The starting design is a 79-residue minibinder that lays its first two helices against a DUF2262 domain-containing protein from Oscillospiraceae. Everything said here about binding is estimated from modeled structures and has not been tested by experiment.

Target sequence: MGHFVSIRGWIECEEGDIIFIKEIMDNFCRNYTKHFIKEETKKLYQKGWQIPNEFINWSAYIFYGADIREYHTDFIKDQIIAIAASNKEIEGYFHVDDDEGNIKVSWKLYKGELIVSERK

Starting binder sequence: SRRRQAEELARAARKFLESSADNPFLLQILARVIIDELPEFLAEIIEVVKEFADKQSGETRQLVEAVAERLEERLEELQ

Predicted structure:
């Protein structure tokens, strides 16, 4: 079935950061116009985010995991870029692989940027 | 507690501002969060935003001052 990418990873932040990160995610769901994506599809892709309901200590981990259409990769990537830009102390790491062996990269959040590197 | 929550929110808002003050999109995210989700902390966050604006100049200062003005307008609406 077509060309898919698997995006899996985490964002490490502080409990106070979560509300701002959530609003970035919600804004992308409401207002993403870089590519046309049906509302139902955007909502489905956003279900890949796993956000803690309760705060524990000063560290929080937000996870993402989903297989999405390869041509929709920027919908998730651009959210992560905005999250990185919102706070230079947020860190994170993702693996991104396609189902045909053509894409095998990591996305690293560090000091306000998303750094893309080929793996292996 | 409310005091602990306000302190943690203030810390998060400062980090957000320090990273994103020249980004109108992200400044709008900051304002929306406080106005829509955390109006009980408007007074505290207005102080944070104003203190940050006083350290800025030029266009960045103007952008951050506009955020403070929008938050103040919302606070007045709730009073």
């Amino acid at each position: 079935m077509g060309h898919f990418v698997s995006i899996r990873g985490w964002i490490e932040c502080e409990e106070g950061d979560i509300i701002f990160i959530k609003e970035i995610m919600d804004n992308f769901c409401r207002n993403y116009t870089k590519h046309f994506i049906k509302e139902e599809t955007k909502k489905l892709y956003q279900k890949g985010w796993q956000i803690p309901n309760e705060f524990i200590n000063w560290s929080a981990y937000i996870f993402y995991g989903a297989d999405i259409r390869e041509y929709h990769t920027d919908f998730i990537k651009d959210q992560i870029i905005a999250i990185a830009a919102s706070n230079k102390e947020i860190e994170g790491y993702f693996h991104v692989d396609d189902d045909e062996g053509n894409i095998k990269v990591s996305w690293k959040l560090y000091k306000g940027e998303l750094i893309v590197s080929e793996r292996k | 507690s409310r005091r602990r929550q306000a302190e943690e929110l203030a810390r998060a808002a400062r980090k957000f501002l320090e990273s994103s003050a020249d980004n109108p999109f992200l400044l709008q995210i900051l304002a929306r969060v406080i106005i829509d989700e955390l109006p009980e902390f408007l007074a505290e966050i207005i102080e944070v935003v104003k203190e940050f604006a006083d350290k800025q100049s030029g266009e960045t200062r103007q952008l951050v001052e506009a955020v403070a003005e929008r938050l103040e307008e919302r606070l007045e609406e709730l009073q």

Binder helix 1 runs past the target's acidic Glu14, Glu15, Asp17 and Glu89, while helix 2 follows a target helix from Ile19 to Phe28. Both reach the target's Phe20. Each candidate edits the binder's parent sequence, meaning the best design so far.

The first candidate changes Lys15 to Gly and Glu37 to Asp. Versus the parent sequence, it is predicted to bind far worse, and no reliable pose emerges. Lys15 forms salt bridges with the target's Glu14, Asp17 and Glu89, and Glu37 rests against target Ile19. Glycine gives up the charge and tends to loosen helices, while aspartate shortens the reach. Either could contribute.

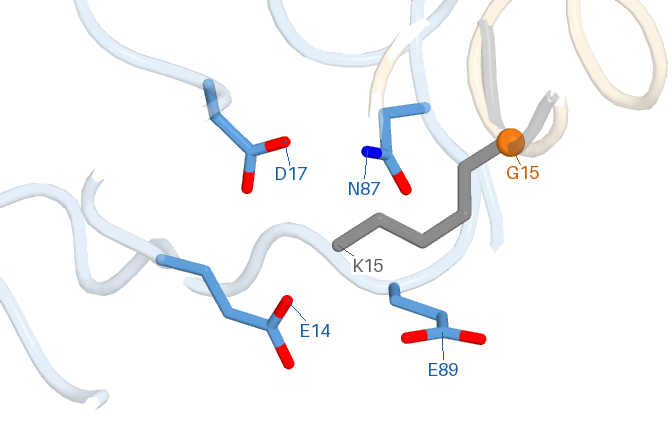
Lys15 to Gly overlaid on the parent pose near target Glu14, Asp17 and Glu89, with the old side chain gray, the new orange and target residues blue. Throughout, dashed lines are the polar contacts of just the one model drawn; the text follows the consensus of the predictions, so the two can differ.

Following the edit of Ser20 to Lys, predicted binding is greatly reduced. Serine only grazes the target's Ala85, and with lysine the binder has no dependable placement. A long, charged side chain may not fit there.

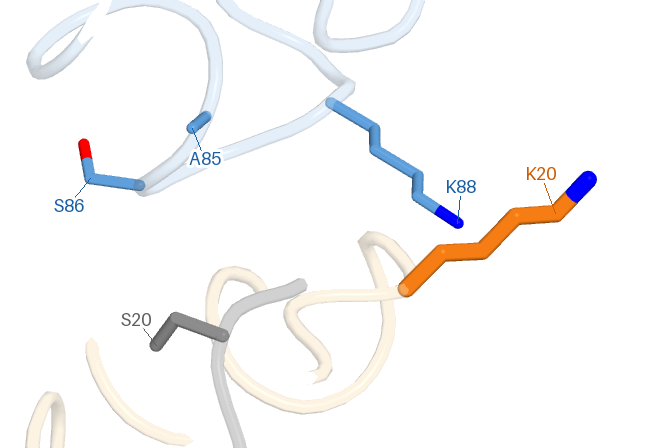
Ser20 to Lys overlaid on the parent pose, near target Ala85, Ser86 and Lys88.

For predicted binding, Arg32 to Thr is strongly detrimental, leaving the pose uncertain. Arginine lies along the target's Glu23 and forms a salt bridge with it. Short, neutral threonine cannot replace that pairing, which apparently outweighs any repulsion from the target's nearby Arg30.

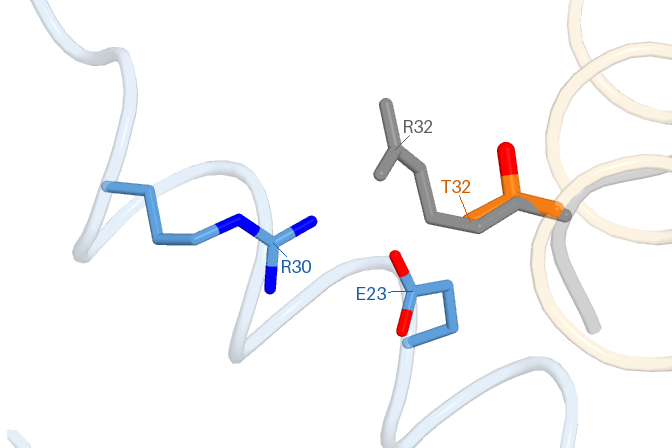
Arg32 to Thr overlaid on the parent pose, beside target Glu23 and Arg30.

Versus the parent sequence, Phe25 to Lys is expected to bind worse. The ring in helix 2 sits against the target's Asn27 and Phe28, whereas lysine finds no lasting partner. Added contacts from binder Arg11 to target Glu14 and binder Ser19 to target Ser86 do not seem to make up for the lost aromatic packing.

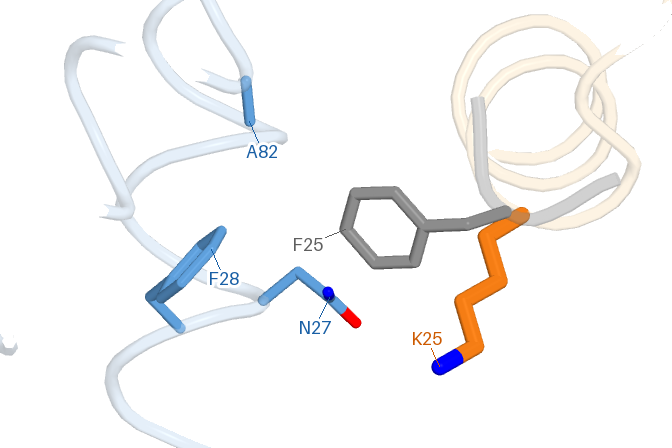
Phe25 to Lys, with target Asn27, Phe28 and Ala82.

Following Leu30 to Lys, modeled binding is sharply reduced, and no trustworthy pose remains. Leucine presses on the target's Phe20, so the edit probably forces a charge into a hydrophobic contact where it has nothing to pair with.

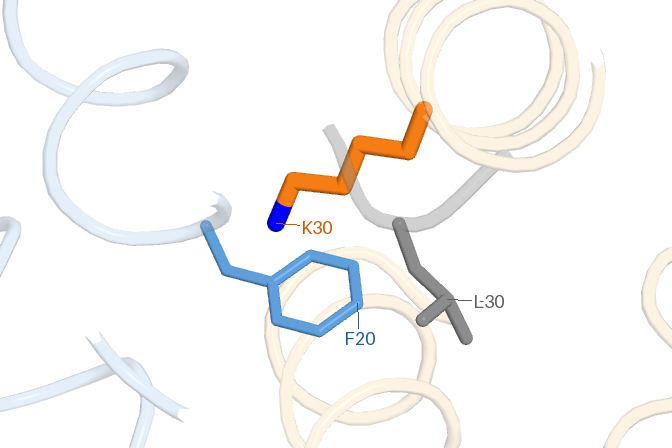
Leu30 to Lys, beside target Phe20.

The next candidate combines Ala13 to Asn with Ile29 to Val. For predicted binding, the pair is highly detrimental, and the placement becomes unreliable. Ala13 just brushes the target's Phe20, while Ile29 lies against target Glu23, Ile24 and Asn27. Asparagine adds polar bulk beside the ring and valine removes a carbon, but this candidate cannot separate their effects.

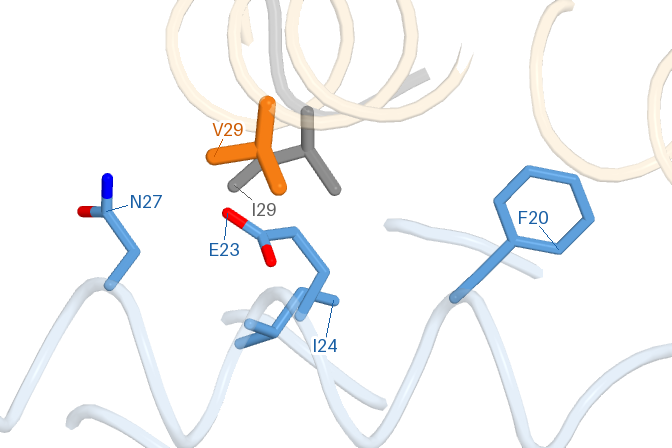
Ile29 to Val overlaid on the parent pose, among target Phe20, Glu23, Ile24 and Asn27.

Versus the parent sequence, Glu37 to His is predicted to bind far better. Histidine keeps the contact with the target's Ile19 and adds a hydrogen bond to target Glu23, while binder Ser19 settles against target Ser86. Replacing a negative charge near Glu23 with a hydrogen-bond donor plausibly suits this acidic surface. His37 is carried forward into the parent sequence.

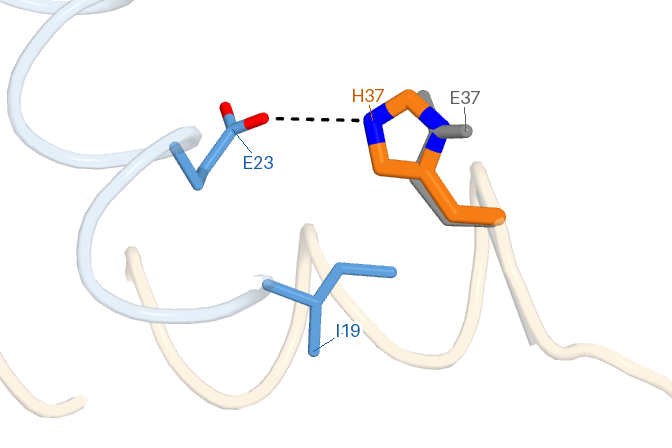
Glu37 to His, with target Ile19 and Glu23.

Following Leu26 to Ile together with Leu30 to Val, computed binding is greatly reduced. Position 26 loses the target's Ile24 and Ala85, keeping only Ser86, although Val30 still reaches target Phe20. The binder shifts, and its Arg11 loses salt bridges to target Glu14 and Glu89. Both new side chains branch close to the backbone and may fit less well than leucine, despite being hydrophobic.

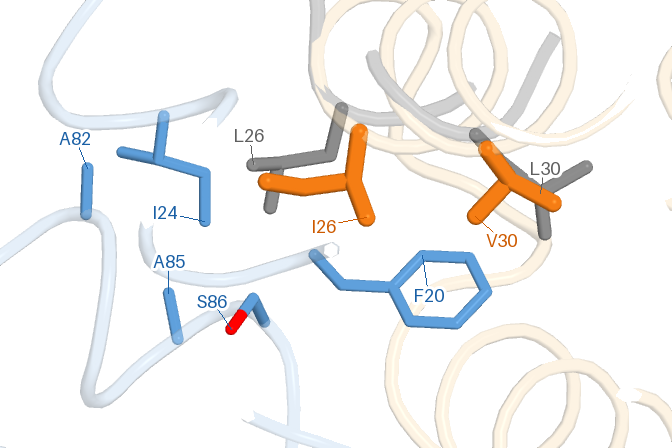
Leu26 to Ile and Leu30 to Val, with target Phe20, Ile24, Ala85 and Ser86.

For expected binding, Phe16 to Pro combined with Val33 to Trp is strongly detrimental, with no credible pose. Phe16 normally meets the target's Phe20 and Ser86, and Val33 fits against target Ile19, Phe20 and Glu23. Proline removes an aromatic ring and likely disrupts helix 1, while tryptophan may overfill the space at 33. Either could be enough.

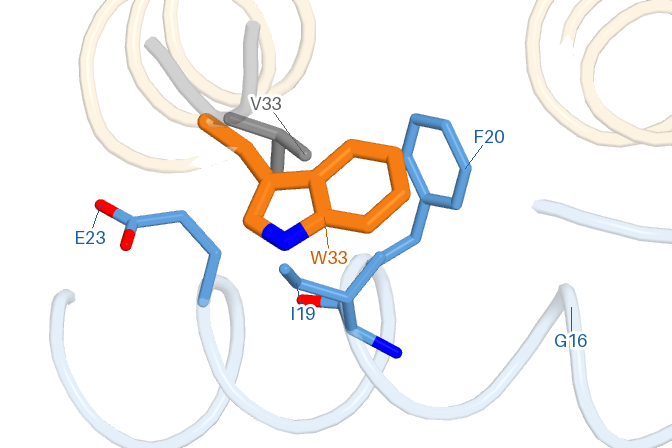
Val33 to Trp overlaid on the parent pose, against target Ile19, Phe20 and Glu23.

Versus the parent sequence, a candidate with Lys15 to Arg and Arg32 to Leu is predicted to bind worse. Arg15 preserves the salt bridges to the target's Glu14, Asp17 and Glu89, though binder Arg11 loses its own to Glu89. Leu32 still touches target Glu23 but cannot pair with its charge. That loss would agree with the threonine result, although the edit at 15 may share the cost.

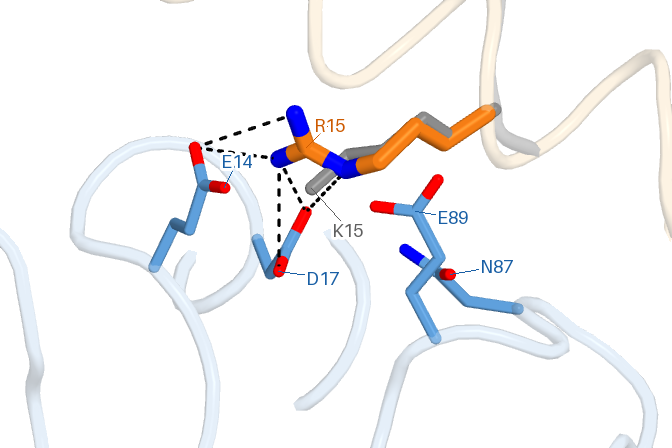
Lys15 to Arg, among target Glu14, Asp17, Asn87 and Glu89.

Following Ile29 to Met and Arg32 to His, predicted binding is heavily reduced, and the pose is unresolved. Both original residues contact the target's Glu23, with Ile29 also covering target Ile24 and Asn27. Methionine is more flexible than isoleucine, and histidine is shorter than arginine and mostly uncharged. Losing the salt bridge is again a plausible cause, but it is not isolated here.

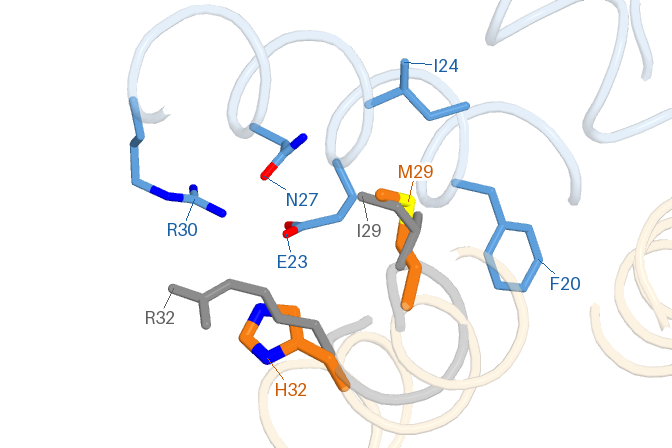
Ile29 to Met and Arg32 to His overlaid on the parent pose, near target Glu23, Ile24, Asn27 and Arg30.

For modeled binding, Ser20 to Ala with Ile29 to Val is roughly neutral, and the parent sequence stays. Alanine, like serine, only skims the target's Ala85 and Ser86, consistent with a preference for small residues. Valine keeps target Glu23 and Ile24 but loses Asn27. Binder Arg11 and Lys15 also give up contacts with target Glu89 and Asn87, respectively. Since valine is tolerated here, Asn13 becomes the likelier cause of the earlier loss, though the parent has since changed.

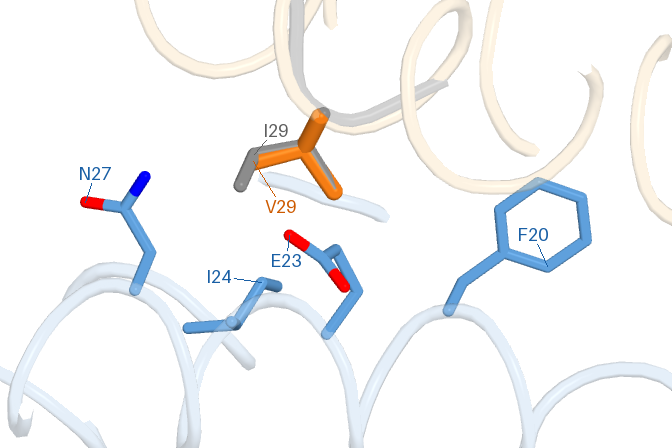
Ile29 to Val, with target Glu23, Ile24 and Asn27.

Versus the parent sequence, Glu8 to Arg is expected to bind better. The glutamate in helix 1 sits close to the target's Glu15, a like charge. Arginine instead lies against it and forms a salt bridge, and binder Arg11 now packs against target Glu14. Turning repulsion into attraction is the natural explanation. Arg8 joins His37 in the parent sequence.

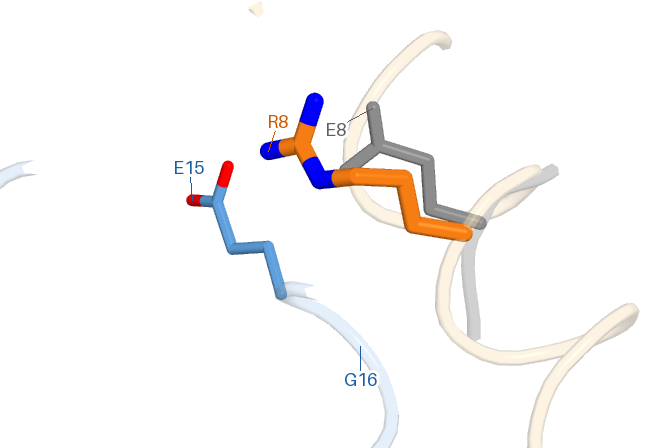
Glu8 to Arg, near target Glu15 and Gly16.

Following Leu9 to Glu, predicted binding is reduced. Leucine contacts the target's Phe20, but glutamate meets target Gly16 and Ile19 instead. Binder Arg11 no longer packs against target Glu14, and His37 loses its hydrogen bond to target Glu23. The cost probably comes from giving up hydrophobic contact with the ring while adding negative charge to an acidic region.

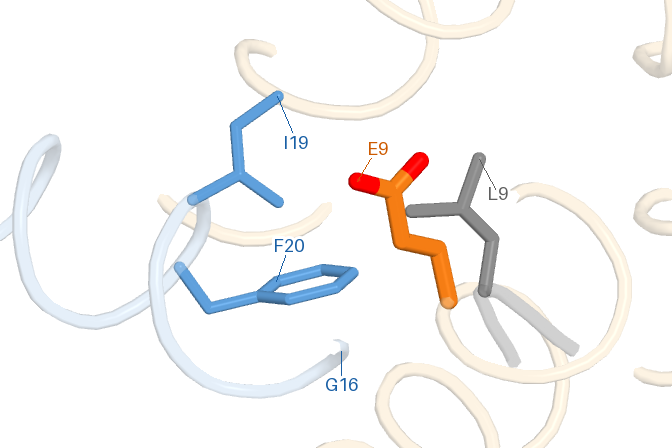
Leu9 to Glu, with target Gly16, Ile19 and Phe20.

For predicted binding, Ala6 to Leu together with Val33 to Ala is beneficial, and both edits are carried forward. Position 6 has no persistent target contact before or after. Ala33 keeps the target's Phe20 and Glu23 but releases Ile19. Binder Leu38 moves from target Ile19 to Phe20, and binder Ala12 gains target Asp17. A smaller residue may let the helices settle differently, but neither edit can be credited alone. The contacts explain the gain only partly, since binder Asp36 now approaches the like-charged target Glu23 and His37 loses its hydrogen bond. That bond therefore appears dispensable.

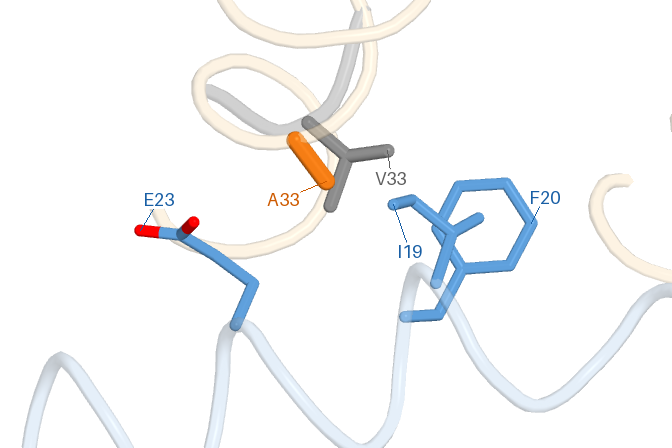
Val33 to Ala, with target Ile19, Phe20 and Glu23.

Versus the parent sequence, Leu26 to Lys is predicted to bind far worse. Leucine nestles against the target's Ala85 and Ser86, whereas lysine hardly reaches Ala85. Binder Ser19 loses target Asn87 and its hydrogen bond to the backbone of Lys88, and binder Phe25 loses target Phe28. Leucine's shape and nonpolar surface seem to help seat its neighbors too.

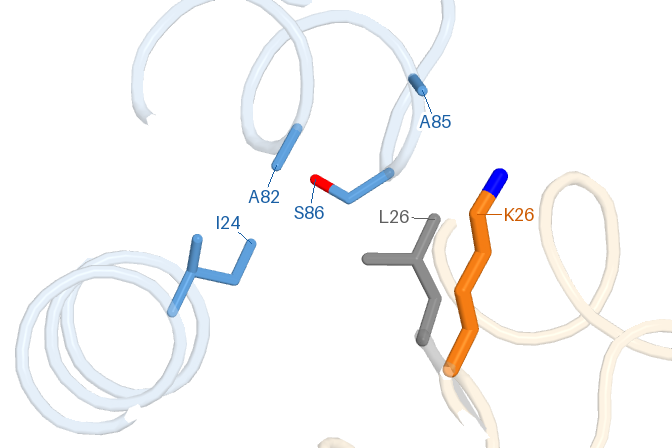
Leu26 to Lys, near target Ile24, Ala82, Ala85 and Ser86.

The best design overall carries Ala6 to Leu, Glu8 to Arg, Val33 to Ala and Glu37 to His. It is predicted to bind far better than the starting design, with a confidently modeled interface.

Final binder sequence: SRRRQLERLARAARKFLESSADNPFLLQILARAIIDHLPEFLAEIIEVVKEFADKQSGETRQLVEAVAERLEERLEELQ

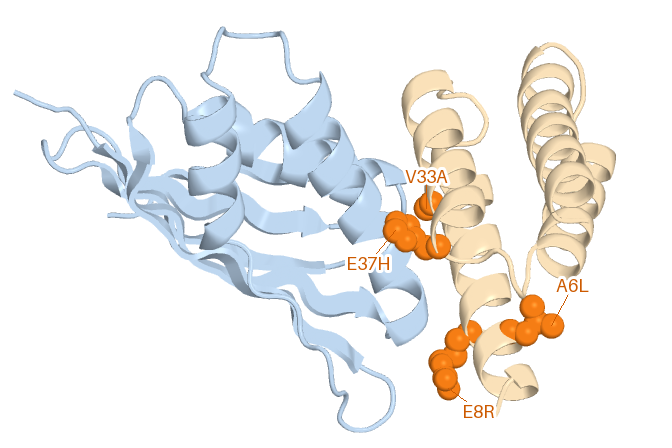
The final complex, with the target pale blue, the binder pale orange and side chains that differ from the start as orange spheres.

The predictions favor a hydrophobic center bordered by positive charge. The binder's Leu9, Phe16 and Leu30 supply nonpolar side chains around the target's Phe20. Binder Leu26 suits target Ala85 and Ser86, binder Phe25 suits target Phe28, and isoleucine or valine at 29 covers target Ile24. At the edges, binder Arg8, Arg11 and Lys15 complement the target's Glu14, Glu15, Asp17 and Glu89, while binder Arg32 pairs with target Glu23.

Small residues appear to suit binder positions 20 and 33, and probably 13, while histidine is preferred to glutamate at 37. The models argue against charges at the hydrophobic positions 9, 25, 26 and 30, against replacing Arg32 with a neutral residue, and against an acid facing the target's Glu15.